# Redesigning a Two-Helix Face Against a DUF2218 Protein

The target was a DUF2218 domain-containing protein from the bacterium *Skermanella*; DUF marks a domain of unknown function. The sequence used may be one domain of the full protein.

Target sequence: MFTSVSHVATDKAERFMTQLCKHFAHKIPASSENGSGRIQFEAGTCLLESGPEFLTLRVEAGSDDQRTIVEDVVKSHLERFMWKEPAEITWNRG

The site lay mostly on the target's helices. Phe24 and Val73, with Phe41 from a strand and Ile28 from a loop, made a greasy patch. Around it sat His23, His26, His77 and Phe81, and the positive charges of Arg15, Lys27 and Arg80. At one edge, a loop offered Trp83 and Lys84.

The binder was a 65-residue minibinder that met this site with two helices.

Starting design: MKKKSEELEELEAELRENLREFKRPWEEFIRRLGGPKSPEEKEKDEKAFQAMAEEMLKQAKEDFQ

Backbone model:
Amino acid sequence: MFTSVSHVATDKAERFMTQLCKHFAHKIPASSENGSGRIQFEAGTCLLESGPEFLTLRVEAGSDDQRTIVEDVVKSHLERFMWKEPAEITWNRG
Amino acid sequence: MKKKSEELEELEAELRENLREFKRPWEEFIRRLGGPKSPEEKEKDEKAFQAMAEEMLKQAKEDFQ
Repeated sequence: MFTSVSHVATDKAERFMTQLCKHFAHKIPASSENGSGRIQFEAGTCLLESGPEFLTLRVEAGSDDQRTIVEDVVKSHLERFMWKEPAEITWNRG
Repeated sequence: MKKKSEELEELEAELRENLREFKRPWEEFIRRLGGPKSPEEKEKDEKAFQAMAEEMLKQAKEDFQ
């Protein structure tokens, strides 16, 4: 199991989590509820937790290549939702 | 001092630029899934992107106030 975690600084974590999950739900299983979210990509899973100062992202995948795919898809899309209030999205790999 | 209407126009222009850049990651994601399987699926994918874009603009306008 390959994992990565990102703590994305924002005071609008629940909004961005909801937007991200809702957007992906058009194509793949994705949802959010009670401050938590989950997006099930073919390459792996992204778990989301909203807090007052951070949106926390956790990527879980079966290989390093799959982990990179999920990291890149999540980062590239989240950056666009955060276009007006950008934050650095960096991954700490397990 | 800019008028409020000019600031709103600038906000809309900024979002349009961001959405132009957003289209590429979205299309790449769709391509990884094998692309749209029919013209109807392609239209649904494009409508989903447009709906998201409209929601982003609405949210930005609310935050601007």

On helix 1, the binder's Phe29 sat in the greasy patch, Trp26 lay against the target's His23 and Lys27, and Leu11 and Leu15 covered Trp83. On helix 2, the binder's Glu41 and Asp45 paired with the target's Lys27, and Asp63 paired with Arg15. Nothing here was tested at the bench: the structures and the effects on binding are all a model's predictions.

Each round compared a variant with the reference, meaning the best design so far.

## Round 1: p.Phe29His with p.Arg32Tyr

Both swaps fell on helix 1. In the reference, the binder's Phe29 touched the target's Phe24, Lys27, Ile28, Phe41 and Val73, while Arg32 lay against Ile69.

With both swaps in place, the binder appeared, by prediction, to underperform the reference by a wide margin. The reference stayed as it was. His29 kept Phe24, Phe41 and Val73 and met His77, but lost Lys27 and Ile28. Tyr32 still touched Ile69. A likely reason is that histidine is more polar than phenylalanine and suits a greasy patch less well, though the paired swaps cannot be separated.

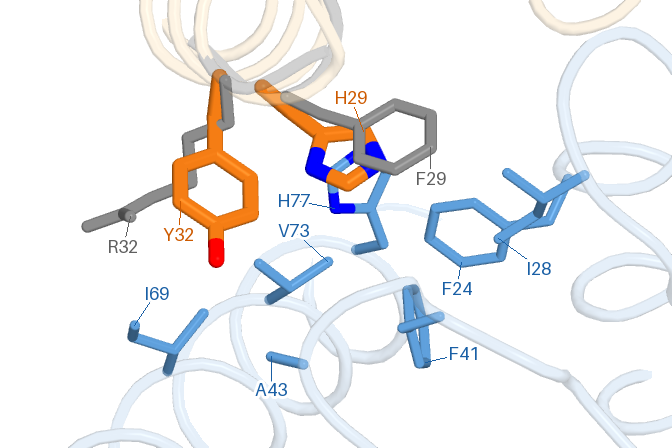
Close-up of p.Phe29His with p.Arg32Tyr, old side chains in gray, new ones in orange and target residues, including Phe24, Phe41, Ile69 and Val73, in blue. Each close-up shows one of several predicted models, with close polar atoms joined by dashes; some don't hold up in repeat predictions, and the text doesn't count them.

## Round 2: p.Phe29Tyr

This swap returned to binder position 29 alone, where Phe29 filled the same patch. Tyrosine keeps the aromatic ring and adds a hydroxyl group.

p.Phe29Tyr left the design a much weaker binder, according to the prediction, and the reference was kept. Tyr29 held on to the target's Phe24, Phe41 and Val73 but lost Lys27 and Ile28, and the binder's Trp26 also lost Lys27. The added hydroxyl probably fitted poorly among nonpolar neighbors.

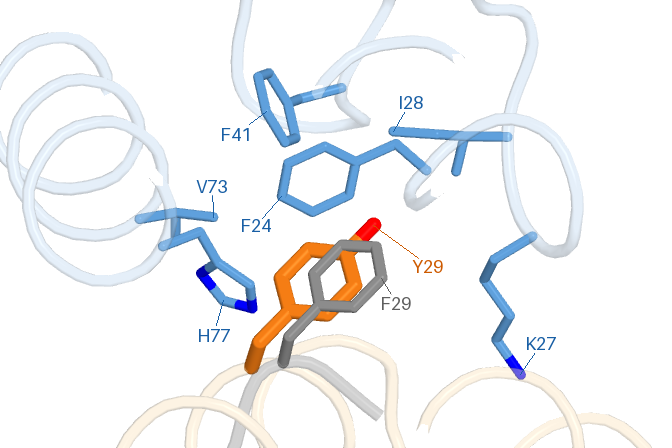
Close-up of p.Phe29Tyr, with the target's Phe24, Lys27, Ile28, Phe41 and Val73 among the residues drawn.

## Round 3: p.Asn18Glu

The binder's Asn18, on helix 1, used its side chain to hydrogen-bond to the backbone of the target's Arg80, and it also rested on Trp83. The swap brought in a longer, negatively charged side chain.

Once it was made, the binder was predicted to grip the target far more loosely than the reference did, so the reference did not change. The model could not place this variant on the target with confidence, so no contacts can be read for Glu18. The positive charges nearby might have seemed to favor glutamate; perhaps its extra length and charge could not replace asparagine's compact, neutral fit.

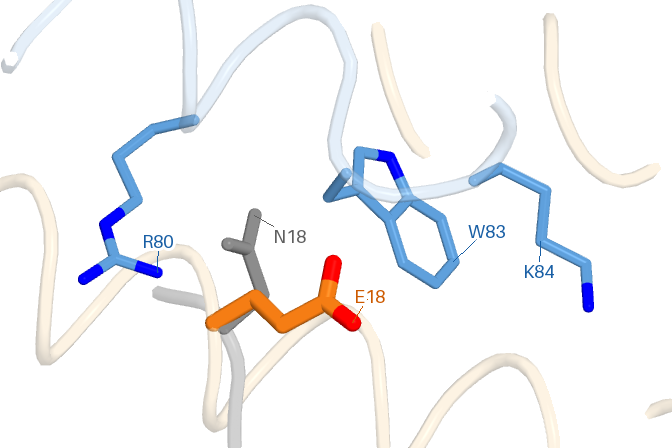
Close-up of p.Asn18Glu, laid onto the earlier design's pose, with the target's Arg80, Trp83 and Lys84.

## Round 4: p.Phe22Met

The binder's Phe22, one helical turn beyond Asn18, touched the target's His77, Arg80 and Phe81. Methionine is also nonpolar, but flexible and without a ring.

With p.Phe22Met in place, the binder appeared to match the reference in predicted strength. The swap was not carried forward. Met22 still met Arg80 and Phe81 while losing His77. Its flexible, nonpolar chain may have covered enough of the same surface.

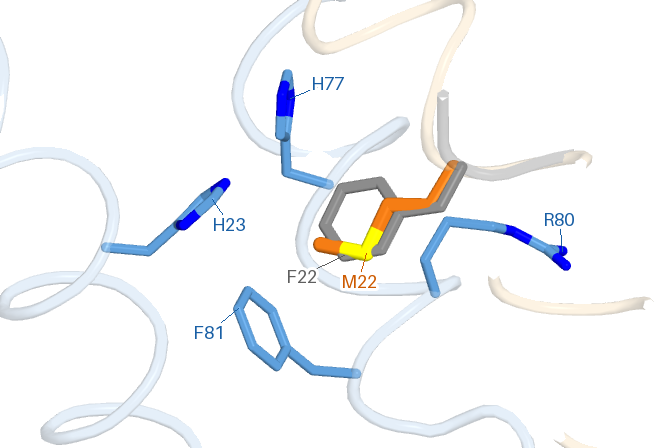
Close-up of p.Phe22Met, with the target's His23, His77, Arg80 and Phe81.

## Round 5: p.Phe29Arg

Position 29 came up again, with Phe29 still set among the target's Phe24, Lys27, Ile28, Phe41 and Val73. This swap put a positive charge there.

p.Phe29Arg left the design a far weaker binder by the model's reckoning, and the reference stood. The complex could not be modelled with confidence, so Arg29 has no reliable contacts to describe. A charged side chain in a greasy patch, close to the positive Lys27, is a plausible cause.

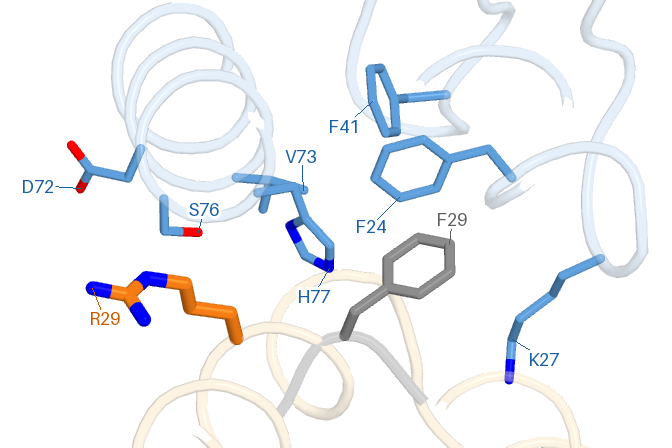
Close-up of p.Phe29Arg, with the target's Phe24, Lys27, Phe41, Val73 and His77 among the residues drawn.

## Round 6: p.Leu11Pro

The binder's Leu11, near the start of helix 1, lay against the target's Trp83 and Lys84.

Once Leu11 became proline, the binder was expected to grip the target more loosely than the reference did, and the swap was dropped. Pro11 made only slight contact with Trp83, and the binder's Asn18 lost both its hydrogen bond to Arg80's backbone and its contact with Trp83. Proline tends to disturb a helix, which may explain why the effect reached beyond position 11.

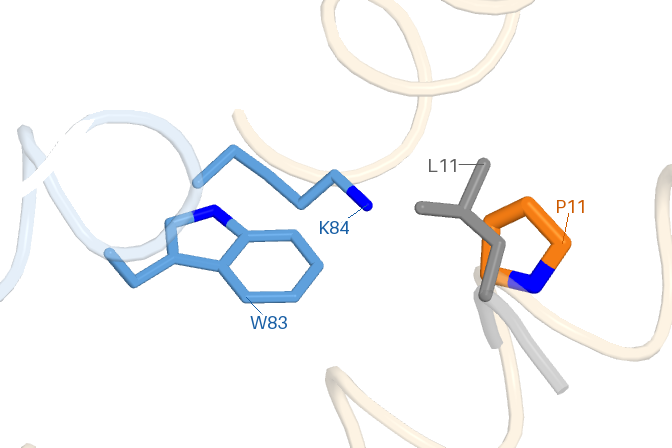
Close-up of p.Leu11Pro, with the target's Trp83 and Lys84.

## Round 7: p.Phe29Met

Here the ring of the binder's Phe29, with its contacts to the target's Phe24, Lys27, Ile28, Phe41 and Val73, gave way to a flexible nonpolar chain.

With p.Phe29Met in place, the binder appeared to underperform the reference, again by prediction, and the reference was retained. Met29 kept Val73 and turned to Ser76 and His77, leaving Phe24 and Phe41. The binder's Arg32 gained a salt bridge with the target's Asp72, but Asn18 lost its contacts with Arg80 and Trp83. Methionine is nonpolar too, so the missing aromatic ring is the likelier weakness.

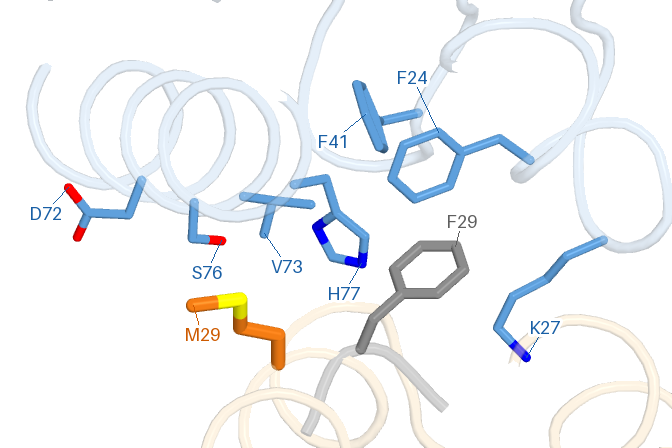
Close-up of p.Phe29Met, with the target's Phe24, Phe41, Asp72, Val73, Ser76 and His77 among the residues drawn.

## Round 8: p.Phe64Val

The binder's Phe64 sat near the end of helix 2 and had no steady contact with the target. Valine is smaller, though still nonpolar.

p.Phe64Val left the design a stronger binder, the model predicted, and it became the new reference. Val64 did not touch the target either. Elsewhere, Asn18 lost its contacts with Arg80 and Trp83, and the binder's Leu33 lost Ile28. The contacts therefore do not explain the gain.

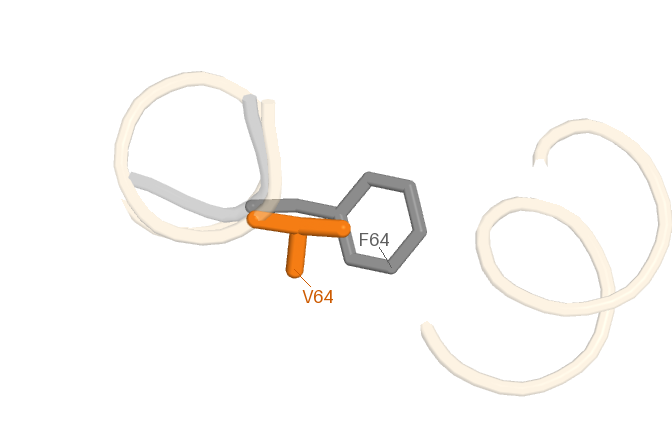
Close-up of p.Phe64Val, where no target residue is close enough to be drawn.

## Round 9: p.Ala48Met

The reference now carried Val64. In it, the binder's small Ala48, midway along helix 2, touched the target's His26.

Once p.Ala48Met was made, the binder was predicted to grip the target more loosely than the reference did, and alanine was kept. Met48 touched His26 and Lys27, and the binder's Asn18 regained contact with Arg80 and Trp83, but Trp26 lost Lys27. The longer side chain may have crowded this spot, taking up Lys27 at Trp26's expense.

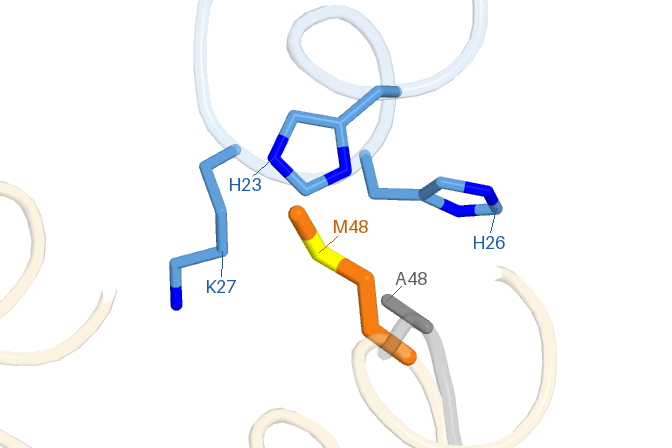
Close-up of p.Ala48Met, with the target's His23, His26 and Lys27.

## Round 10: p.Phe22Leu

In the current reference, the binder's Phe22 touched only the target's Arg80. Leucine is nonpolar but smaller and has no ring.

With p.Phe22Leu in place, the binder appeared to underperform the reference in the prediction, and Phe22 remained. Yet Leu22 touched His77, Arg80 and Phe81, and Asn18 gained hydrogen bonds to Arg80. The contacts do not explain the drop. Losing the ring is not a full answer either, since methionine had held its own here against the earlier reference.

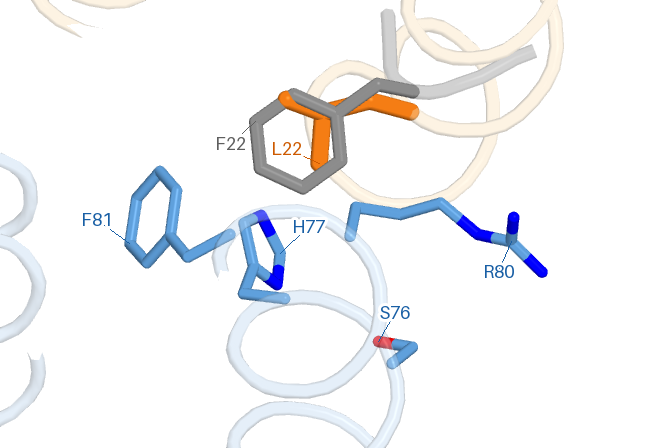
Close-up of p.Phe22Leu, with the target's Ser76, His77, Arg80 and Phe81.

## Round 11: p.Ala60Leu

The binder's Ala60, toward the end of helix 2, made only slight contact with the target's Trp83. Leucine extends the nonpolar surface.

p.Ala60Leu left the design a stronger binder, as modelled, and joined Val64 in the new reference. Leu60 settled against Trp83, and Asn18 regained its hydrogen bonds to Arg80 and its contact with Trp83. The binder's Leu11 and Met56 let go of Trp83, and Gln59 lost its hydrogen bond to Arg15. The larger nonpolar side chain probably covered the broad tryptophan better than alanine could.

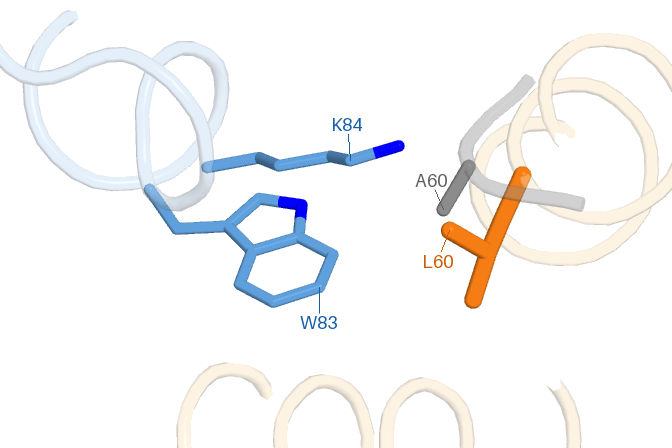
Close-up of p.Ala60Leu, with the target's Trp83 and Lys84.

## Round 12: p.Ile30Val

The binder's Ile30, next to Phe29 on helix 1, lay against the target's Lys27. Valine has the same branched shape but is one carbon shorter.

Once this swap was made, the binder was predicted to grip the target far more loosely than the reference did, so Ile30 stayed. Val30 had no steady contact with the target, presumably because it was too short to reach Lys27. That one loss seems small beside so large a fall.

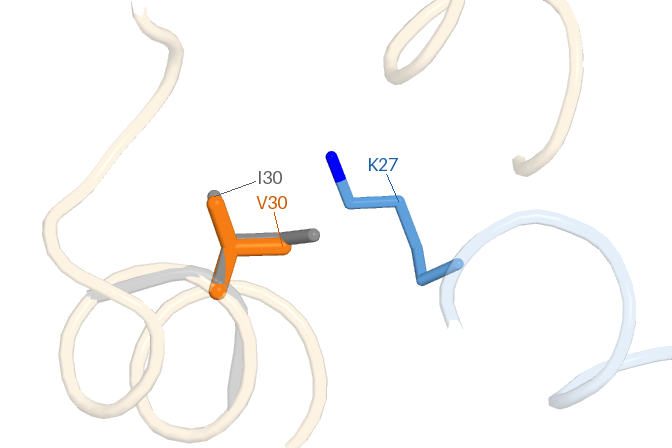
Close-up of p.Ile30Val, with the target's Lys27.

## Round 13: p.Asn18Tyr

In this reference, the binder's Asn18 hydrogen-bonded to Arg80, including its backbone, and lay against Trp83. Tyrosine brought a large aromatic ring.

With p.Asn18Tyr in place, the binder appeared, in the model's ranking, to fall far short of the reference, which was left unchanged. Tyr18 kept Trp83 but lost the hydrogen bonds to Arg80. Phe22 also lost Phe81, and Leu60 lost Trp83. The bulky ring probably displaced its neighbors.

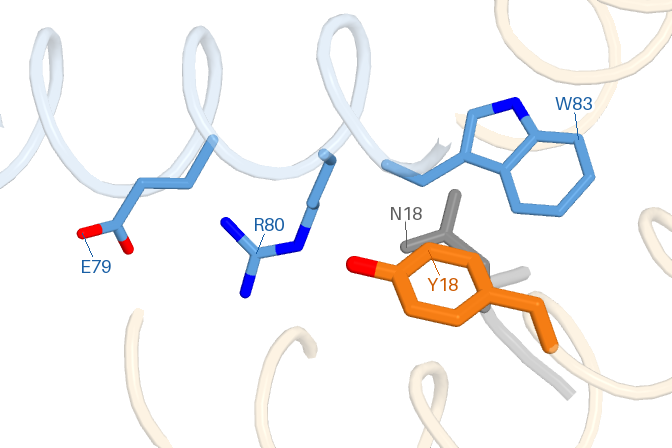
Close-up of p.Asn18Tyr, with the target's Glu79, Arg80 and Trp83.

## Round 14: p.Pro25Leu with p.Phe29Ile

Two helix 1 swaps came together. The binder's Pro25 touched the target's Ser76, and Phe29 occupied the greasy patch as before.

The pair left the design a much weaker binder, by prediction, and neither swap was kept. Leu25 touched Ser76 and Arg80. Ile29 kept Phe24 and Val73 and met His77, but lost Lys27, Ile28 and Phe41. The binder's Ile30 also lost Lys27. Isoleucine's smaller, ringless side chain may have filled the patch poorly, but this round alone cannot say which swap did the harm.

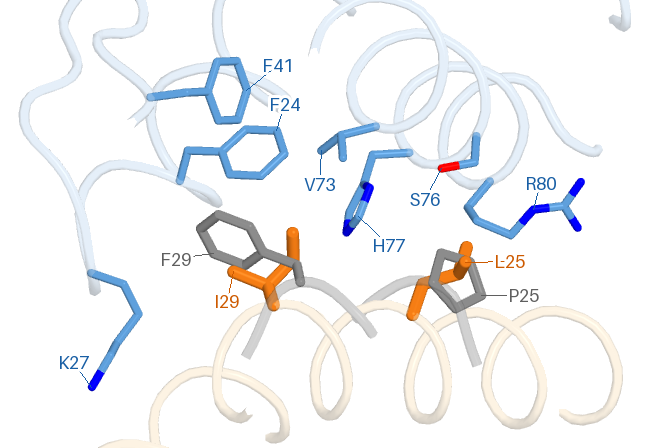
Close-up of p.Pro25Leu with p.Phe29Ile, with the target's Phe24, Phe41, Val73, Ser76 and Arg80 among the residues drawn.

## Round 15: p.Met52Ile

The binder's Met52, on helix 2, touched the target's His23 and Phe81. Isoleucine is also nonpolar, but branched and stiffer.

Once p.Met52Ile was made, the binder was expected to grip the target more loosely than the reference did, and methionine was kept. Ile52 touched the same two residues, so its own contacts do not account for the loss. Methionine's flexibility may have allowed a closer fit.

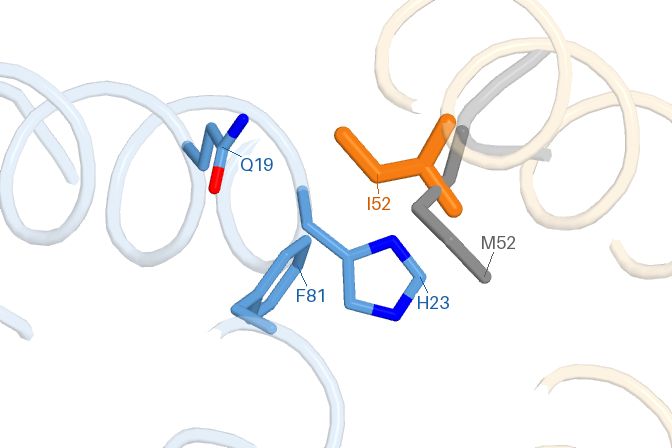
Close-up of p.Met52Ile, with the target's Gln19, His23 and Phe81.

## Round 16: p.Met52Tyr

The same Met52, with the same two contacts, was next exchanged for a bulky aromatic residue.

With p.Met52Tyr in place, the binder appeared to underperform the reference heavily, so far as the model can tell, and the reference held. Tyr52 kept His23 and Phe81 and added Arg80. Meanwhile, Phe22 lost Phe81, Leu60 lost Trp83, and Asn18 lost one hydrogen bond to Arg80. The added bulk probably pushed neighboring side chains out of place.

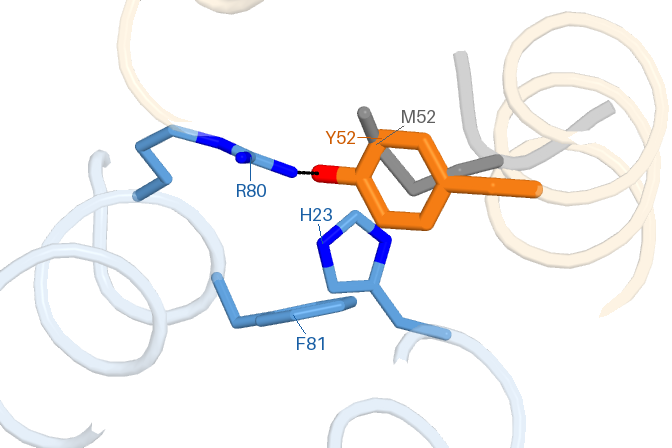
Close-up of p.Met52Tyr, with the target's His23, Arg80 and Phe81.

## Round 17: p.Leu15Ile with p.Leu60Ile

The binder's Leu15, on helix 1, and Leu60, on helix 2, both lay against the target's Trp83. Each became isoleucine, which has the same number of carbons but a different branching point.

Together, the swaps left the design a far weaker binder in the prediction, and both leucines stayed. Both isoleucines still touched Trp83, but Asn18 lost its hydrogen bonds to Arg80, and Ile30 lost Lys27. The changed side-chain shape may have upset the fit, though the two swaps cannot be told apart.

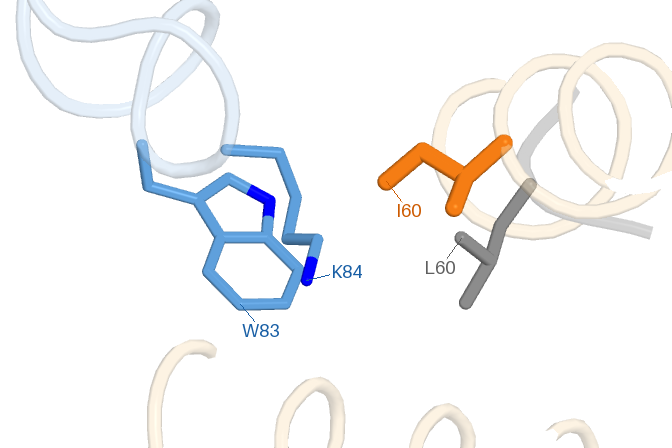
Close-up of p.Leu60Ile, from the round that paired it with p.Leu15Ile, with the target's Trp83 and Lys84.

## Round 18: p.Pro25Leu with p.Asp63Glu

The binder's Pro25 touched the target's Ser76, and Asp63, near the end of helix 2, formed a salt bridge with Arg15. Glutamate keeps the negative charge on a longer side chain.

Once both swaps were made, the binder was predicted to grip the target more tightly than the reference did, and the pair was carried forward. Leu25 touched Ser76, His77 and Arg80, while Glu63 formed salt bridges with both Arg15 and Lys84. More nonpolar cover and a longer acidic reach are plausible causes, but their shares are unknown. The result also suggests that p.Phe29Ile, not p.Pro25Leu, did the damage in Round 14.

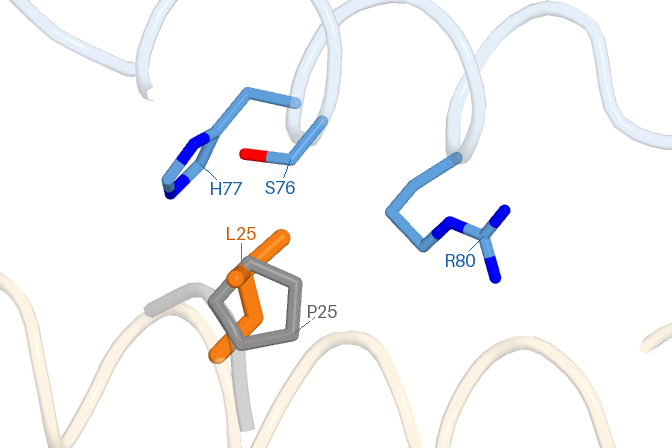
Close-up of p.Pro25Leu, from the round that paired it with p.Asp63Glu, with the target's Ser76, His77 and Arg80.

## The final design

The last reference was the best design overall, combining p.Pro25Leu, p.Ala60Leu, p.Asp63Glu and p.Phe64Val. It was predicted to bind far better than the starting design.

Final design: MKKKSEELEELEAELRENLREFKRLWEEFIRRLGGPKSPEEKEKDEKAFQAMAEEMLKQLKEEVQ

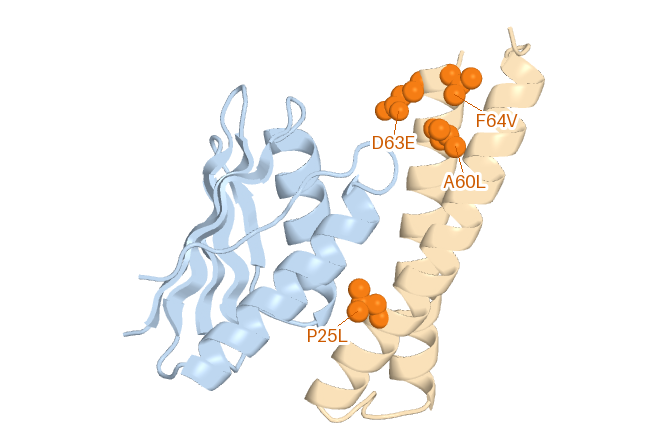
The whole final complex, with the target in pale blue, the binder in pale orange and the side chains that differ from the start shown as orange spheres.

## What this target wants from a binder

The predictions favor phenylalanine at binder position 29, set against the target's Phe24, Ile28, Phe41 and Val73. Every replacement tried there ranked lower, although histidine and isoleucine were tested only alongside other swaps. Polar or charged groups are best avoided at this spot, and nonpolar side chains without a ring also fell short.

Near the target's Arg80 and Trp83, the predictions favor a compact asparagine at position 18; glutamate and tyrosine both ranked far lower. Trp83 itself appears to want leucine from the binder. Leucine beat alanine at position 60 and proline at position 11, and changing positions 15 and 60 to isoleucine together was costly.

Fit mattered elsewhere too. Position 30 favored isoleucine over the shorter valine, position 48 favored small alanine over methionine, and position 52 favored flexible methionine over isoleucine or tyrosine. Position 22 accepted phenylalanine or methionine about equally, with leucine less favored.

The target's positive charges call for acids at the rim: Glu41 and Asp45 facing Lys27, and Glu63 reaching Arg15 and Lys84. Leucine at position 25 and glutamate at 63 are favored as a pair, since neither was isolated. The benefit of valine at position 64 is a reminder that a residue can matter in the predictions without touching the target.